# Nanobody designs against a Pseudonocardia LytR/CpsA/Psr domain protein

The target is a LytR/CpsA/Psr regulator C-terminal domain-containing protein from unclassified Pseudonocardia.

Target sequence: MQVVNASSRSGLAGEVSETLNSLGFDVGEPESADQPTTETVIRFSPDQAAAAEVLRATVPSASEVPDPGSTNVLQLVLGQSFDDVVRAPSEPIALAAPTTEASAEPAVTCT

Starting nanobody, numbered sequentially along the chain: QVQLVESGGGSVQPGESLRLSCQASGRGFDRYILAWYRQAPGKQRELVARIGIIGLLLYGDSAWGRFTISRDNTRNTVYLQMTSLNVEDTAVYYCNGREWDPDNYKFLDEYWGRGTQVTVSS

Backbone model:
Amino acid sequence: MQVVNASSRSGLAGEVSETLNSLGFDVGEPESADQPTTETVIRFSPDQAAAAEVLRATVPSASEVPDPGSTNVLQLVLGQSFDDVVRAPSEPIALAAPTTEASAEPAVTCT
Amino acid sequence: QVQLVESGGGSVQPGESLRLSCQASGRGFDRYILAWYRQAPGKQRELVARIGIIGLLLYGDSAWGRFTISRDNTRNTVYLQMTSLNVEDTAVYYCNGREWDPDNYKFLDEYWGRGTQVTVSS
């Protein structure tokens, strides 16, 4: 997944990415948006809907925004509305263990 | 070396509040990610709350909605405000600090306090 800093706050995406890594998320290099935005959102492709649900529980201020034209997308966009709060799950994120054989695709369409 | 000293533990009744403090000695407090952990008898140590260098907050499930972590870099102190305490909160509470290198995106040294006992009993 990716974290995008769309706030005006330097260093925010770096700390959020480190925090999510510590909780078991596989987070790539943090990115910065060209312009700040107001909304804090979780952008996700249909194949990432289950992971987006877990991420939403972890970042309660975020709203989910589906991206139905994509695959393998999970993105946390930190807008100016981000309240600086992350919640650790009561259960460890066991999904961080790599089950990454290319054929292992969760075609789950739960909503 | 950095030393972390907890204070503010004690005995309280269910539903009461308690404020823990952890004072750091040494330099570079503003580069530390600070946390509170707890360990109840017969349980593994668990994260209660963590506060980052820019103020990012991480709360464990046990703390959610009841505890607040904060820091004061001018006093080299991190706090845990605990409210609505119950008997399950009885534990030794430990202060933790990890020095963060923002230039190389890596942790340096990690430090632990000796702990302070919190007892919640009716």

All structures and binding outcomes here are computational predictions, and none has been measured.

1. G52→D + L57→F + L58→R is predicted to be severely damaging relative to the starting design, which remains the reference. In the reference, these CDR2 positions range from G52, which only grazes target E15, to L57, which makes backbone hydrogen bonds with target D84 and V86. L58 rests against target T19, L23, V86, R87 and A88. The mutant cannot be placed reliably. Arginine may suit the largely nonpolar site of L58 poorly, but the three effects cannot be separated.

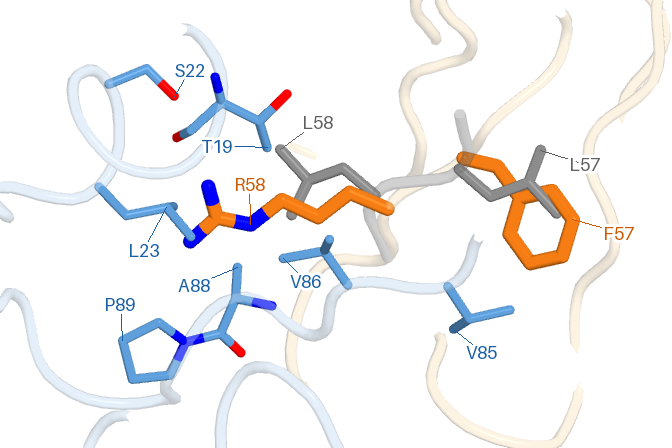
L58→R and L57→F are overlaid on the reference pose near target T19, L23, V85 and V86, with old side chains gray, new ones orange and target residues blue. These views use one predicted model apiece and draw its polar contacts as dashes; the discussion ignores those that don't recur across predictions.

2. With I53→R + I54→Y + L56→K, predicted affinity falls sharply. In the reference, I53 and I54 both make backbone hydrogen bonds to target E15, I54 contacts target L12, and L56 lies among target E15, V16, F82 and D84. No dependable binding mode emerges for the mutant. The nearby acidic residues might seem to invite positive charges, but these mutations may cost too much close aliphatic packing.

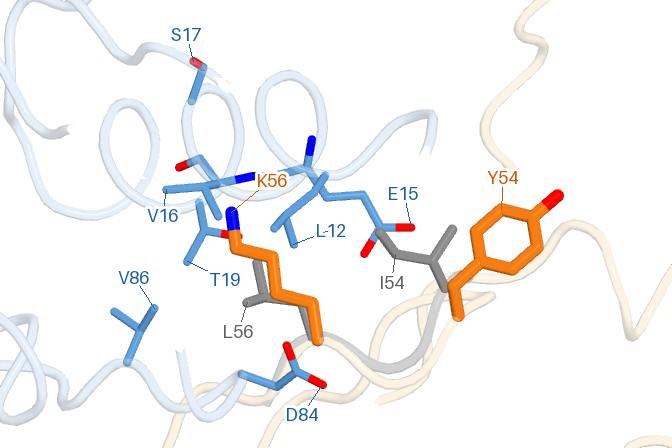
L56→K and I54→Y are overlaid on the reference pose beside target L12, E15, V16 and D84.

3. R50→K + G55→R + L56→P is far inferior by the score. R50, in CDR2, forms a salt bridge with target E18 and a hydrogen bond to target T19, while G55 only brushes target D84. Lysine keeps the charge but lacks arginine's forked hydrogen-bonding group, and proline constrains the backbone. Either could matter, though the mutant's position is too uncertain to tell.

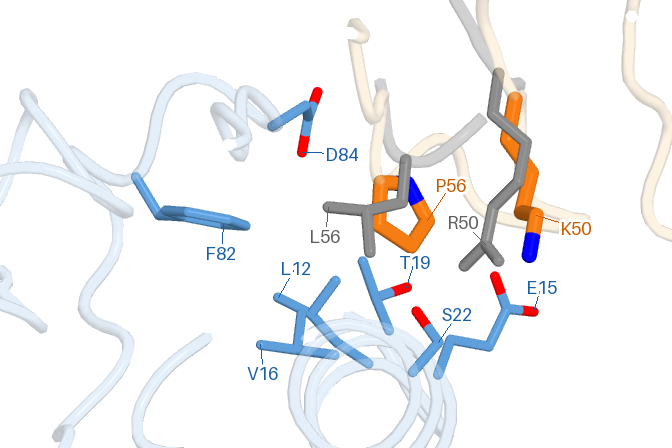
L56→P and R50→K are shown with target E15, V16, T19, F82 and D84.

4. L56→F alone is predicted to be strongly deleterious. The ring keeps leucine's contacts with target E15, V16, F82 and D84 and also reaches T19 and V86, so lost contacts do not explain the result. A bulky, flat side chain may fit poorly between the target's helix and the segment leading into its strand.

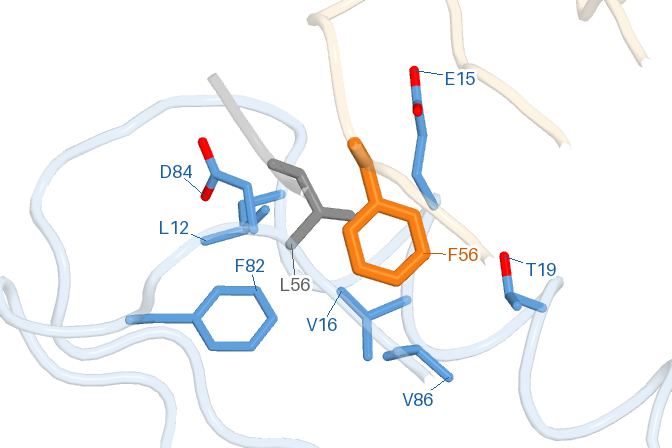
L56→F is shown among target E15, V16, T19, F82, D84 and V86.

5. For R50→S + I53→K + L58→Y, predicted affinity decreases steeply. The model finds no convincing placement to compare with the reference. Serine is uncharged and cannot replace the salt bridge from R50 to target E18, and tyrosine may crowd the site of L58 near target T19 and L23. These are possible causes, and neither is isolated from I53→K.

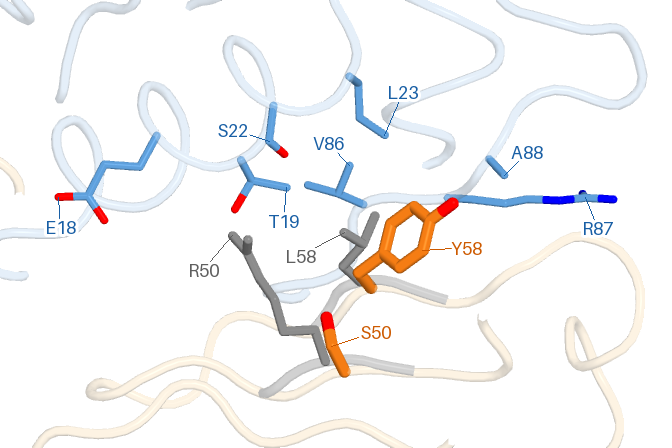
L58→Y and R50→S are shown with target E18, T19, L23 and V86.

6. I53→Q + L57→K is predicted to be advantageous and becomes the reference. Q53 keeps the backbone hydrogen bond to target E15. K57 keeps the backbone pairing with target D84 and V86, although it loses leucine's packing against V85. Binder L56 now also touches target T19 and V86. Main-chain bonds can survive large side-chain changes, which may explain why both positions accept polar residues, but the source of the gain is unclear.

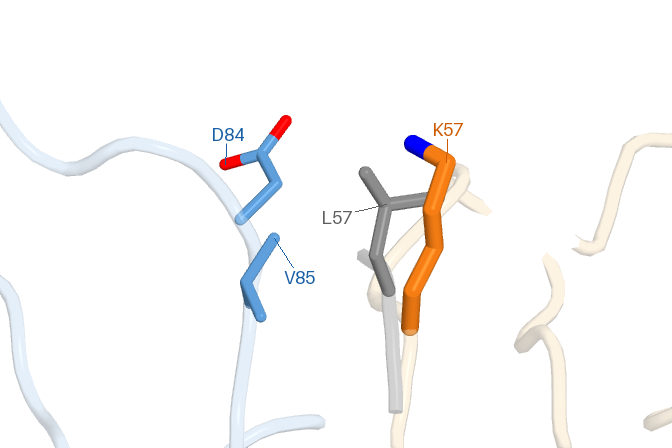
L57→K is shown beside target D84 and V85.

7. Predicted affinity falls a long way with I54→V + L56→F + L58→I. V54 retains target L12 but loses both the packing and the backbone hydrogen bond with E15. F56 also loses a backbone bond to E15, and I58 touches only T19, giving up target L23, V86, R87 and A88. Framework residue D61 gains contacts with target A88, P89 and S90, evidently without compensating. L56→F is damaging on its own in design 4, so the cost of the other two mutations is unknown.

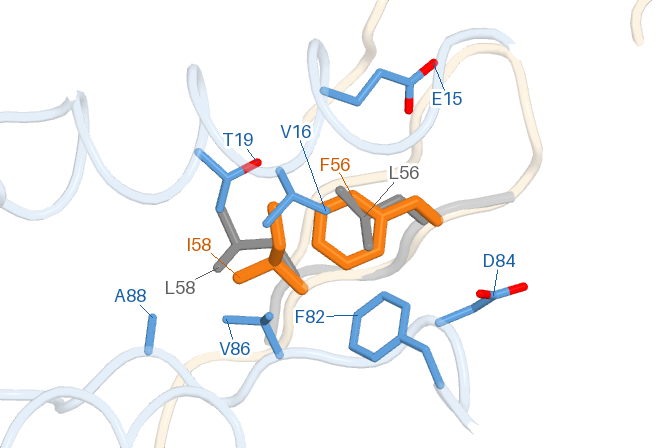
L56→F and L58→I are shown with target E15, V16, T19, F82, V86 and A88.

8. G55→K is predicted to be neutral and is not carried forward. Like glycine, the lysine makes only glancing contact with target E15 and D84, so its charge seems to find no useful partner. Binder L56 loses its contacts with target T19 and V86, which suggests that these add little.

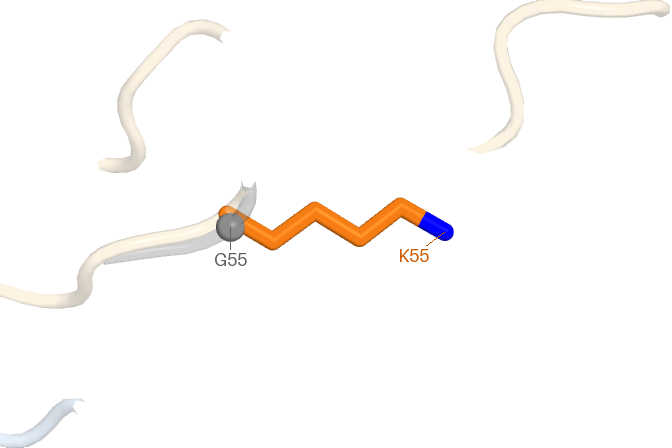
G55→K is shown with no target residue close enough to be drawn.

9. Predicted affinity rises with L56→I, and this design becomes the reference. Isoleucine keeps target E15, V16 and D84 and the backbone hydrogen bond to E15. It gives up T19, F82 and V86 and picks up L12, while binder G55 gains its own backbone bond to E15. The two side chains are the same size, so shape is the likely cause: branching nearer the backbone may seat the loop better against the target's helix.

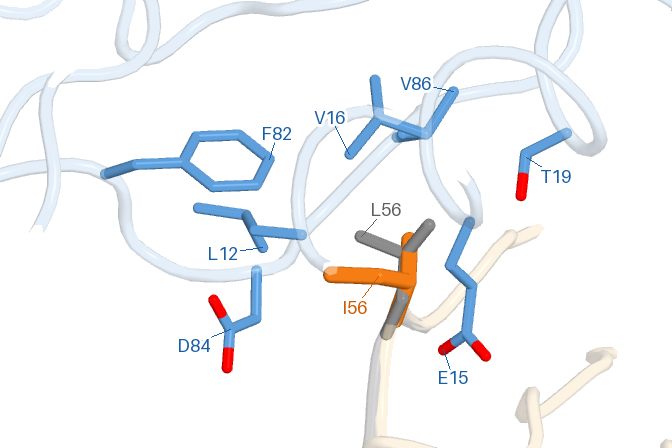
L56→I is shown among target L12, E15, V16, F82 and D84.

10. I56→E is predicted to be highly damaging. The glutamate hydrogen-bonds to target T19 and touches V86, but it loses isoleucine's packing on L12, E15, V16 and D84. The backbone bonds from binder positions 55 and 56 to E15 also disappear. The new carboxylate lies close to that of target E15, and repulsion probably adds to the cost of the lost packing.

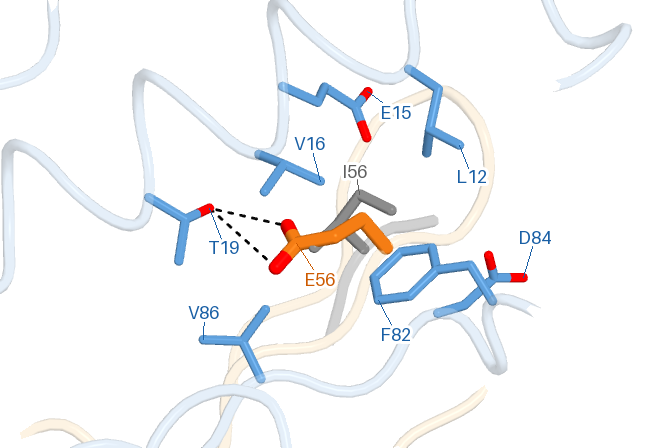
I56→E is shown with target L12, E15, V16, T19 and V86.

11. Q53→L + I56→L + Y105→F is inferior by the score. L53 keeps the backbone bond to target E15, and CDR3 position 105 has no consistent target contact as either residue. Leucine at 56 trades target L12 for F82, and positions 55 and 56 lose their backbone bonds to E15. This reverses the favorable mutation of design 9 and is the likeliest cause, although the other two may contribute.

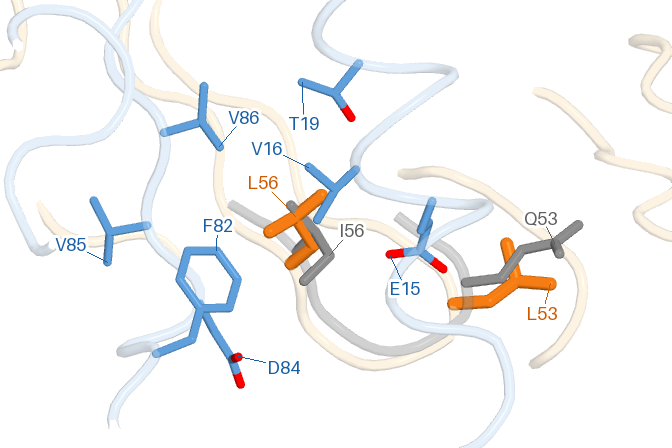
I56→L and Q53→L are shown with target E15, V16, F82 and D84.

12. With L58→K + Y59→H + F107→L, predicted affinity decreases greatly. K58 still touches target T19, L23 and A88 and adds a hydrogen bond to S22, but it loses V86 and R87. H59 preserves the backbone pairing with target V86 and A88 while losing contact with V85. CDR3 position 107 only skims target E18 before and after, and binder D61 gains contacts along target A88 to S90. A charge in leucine's nonpolar site is a plausible cause, but it is not tested alone.

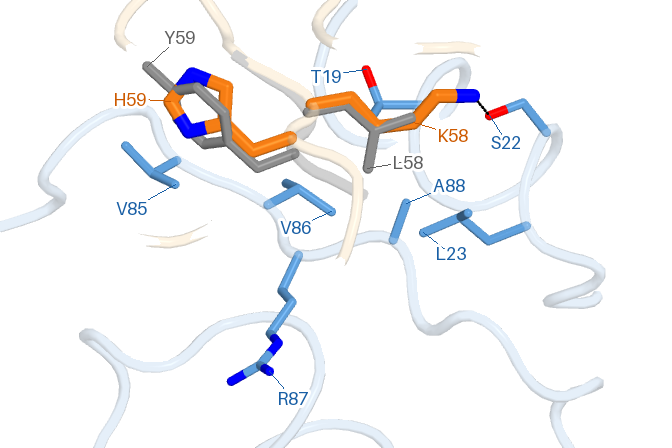
L58→K and Y59→H are shown with target T19, S22, L23, V85, V86 and A88.

13. Y32→L + K57→L + F107→H is predicted to be beneficial and becomes the reference. H107 packs against target E18 and hydrogen-bonds to it, where phenylalanine made only slight contact and had no donor to offer. L57, the starting residue, recovers its packing on target V85 and keeps its backbone pairing. CDR1 position 32 has no lasting target contact either way, but neighboring binder I33 now reaches E18. The new bond and the restored packing could both help, and their shares are unknown.

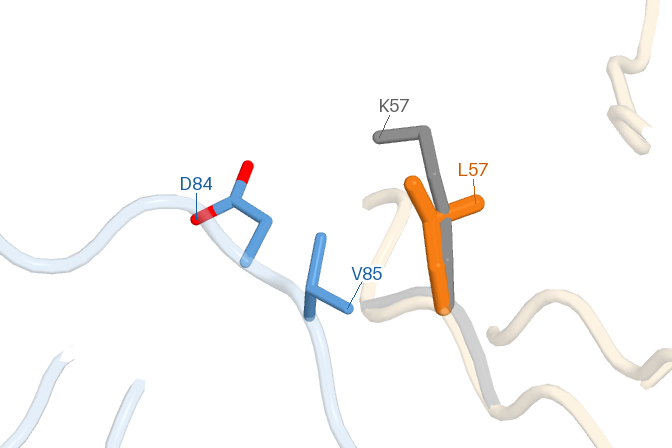
K57→L is shown next to target D84 and V85.

14. I56→W makes predicted affinity fall drastically. Isoleucine fits against target L12, E15, V16 and D84, whereas the tryptophan design has no trustworthy pose. Together with the phenylalanine result, this suggests that the site has too little room for an aromatic ring.

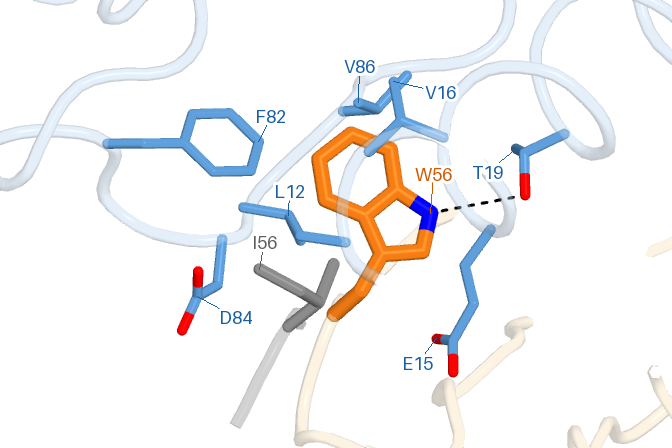
I56→W is shown with target L12, E15, V16, F82 and D84.

15. R50→M + Y105→H is predicted to be very deleterious. Methionine loses the salt bridge with target E18 and the hydrogen bond to T19, and makes no stable contact in their place. Binder I33 also loses E18, while CDR3 residue W100 gains target G14 and E15. H105 rests on target P30, as Y105 does in the current reference. Losing the arginine is therefore the more likely cause.

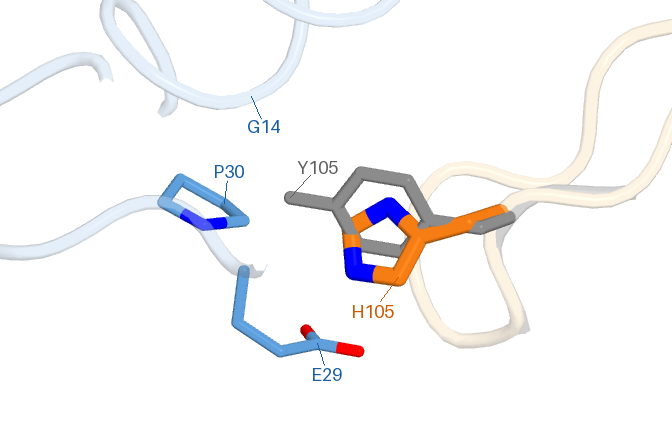
Y105→H is shown near target G14, E29 and P30.

16. Y59→L is predicted to be tolerated, with essentially no change, and the reference keeps tyrosine. Both residues make backbone hydrogen bonds with target V86 and A88. Leucine adds packing on target V85, while binder L58 loses its contact with target R87. The position appears to contribute mainly through its backbone.

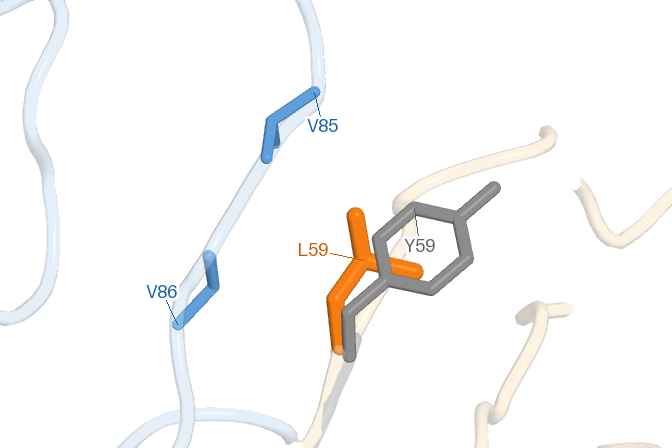
Y59→L is shown beside target V85 and V86.

17. I56→P + L58→M is much inferior by the score. P56 still touches target E15 and V16 but loses L12, D84 and the backbone bond to E15, consistent with proline having no amide hydrogen to donate. M58 keeps all of leucine's partners except target R87. Binder I54 gains contacts with target R9 and G11, and D61 gains a hydrogen bond to target S90, without rescuing the design. Proline seems the likelier cause, although neither mutation is tested alone.

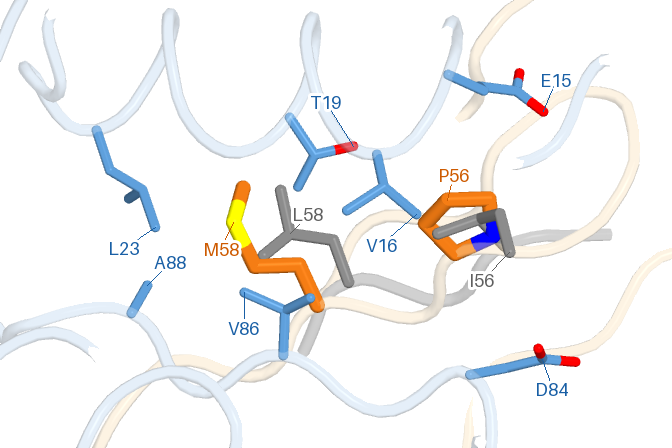
I56→P and L58→M are shown with target E15, V16, T19, L23, V86 and A88.

The best design overall is design 13, which carries Y32→L + I53→Q + L56→I + F107→H relative to the start. It is far superior to the starting nanobody by the score, and its interface is predicted with confidence.

Final sequence: QVQLVESGGGSVQPGESLRLSCQASGRGFDRLILAWYRQAPGKQRELVARIGQIGILLYGDSAWGRFTISRDNTRNTVYLQMTSLNVEDTAVYYCNGREWDPDNYKHLDEYWGRGTQVTVSS

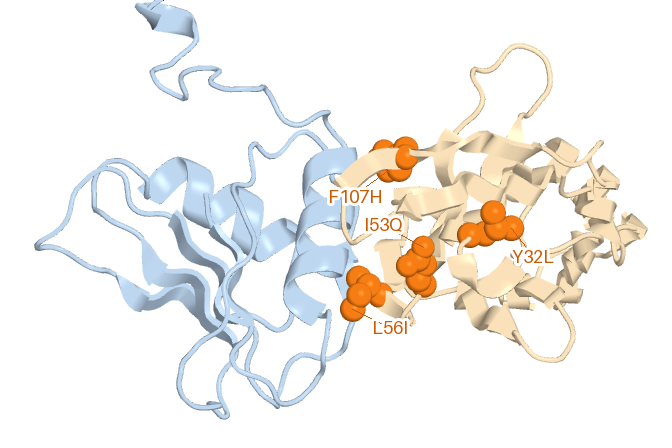
The final complex is shown with the target pale blue, the binder pale orange and the side chains that differ from the start as orange spheres.

The predictions favor a binder whose CDR2 grips both the target's helix and its neighboring strand. Binder positions 53 to 56 make backbone hydrogen bonds to target E15, while 57 and 59 pair with the target backbone at D84, V86 and A88. Side chains have some freedom at 53, 55, 57 and 59. The clearest preference is at 56, where a compact, branched hydrophobic residue fits against target L12 and V16, and isoleucine is favored over leucine. I54 and L58 supply further aliphatic packing and are best kept, although their replacements all come alongside other mutations.

Around target E18, the predictions favor arginine at binder position 50, with the same caveat. The best design also has a hydrogen-bonding histidine at 107 and packing from I33 and W100. Its framework residues D61 and W64, which no design varies, provide a salt bridge to target R87 and packing on target P60, V85 and R87. The mutations to avoid are aromatic or acidic residues at 56, and probably proline there, positive charge at 58 and loss of R50. Extra contacts alone do not signal higher predicted affinity, since several of the poorest designs gain them.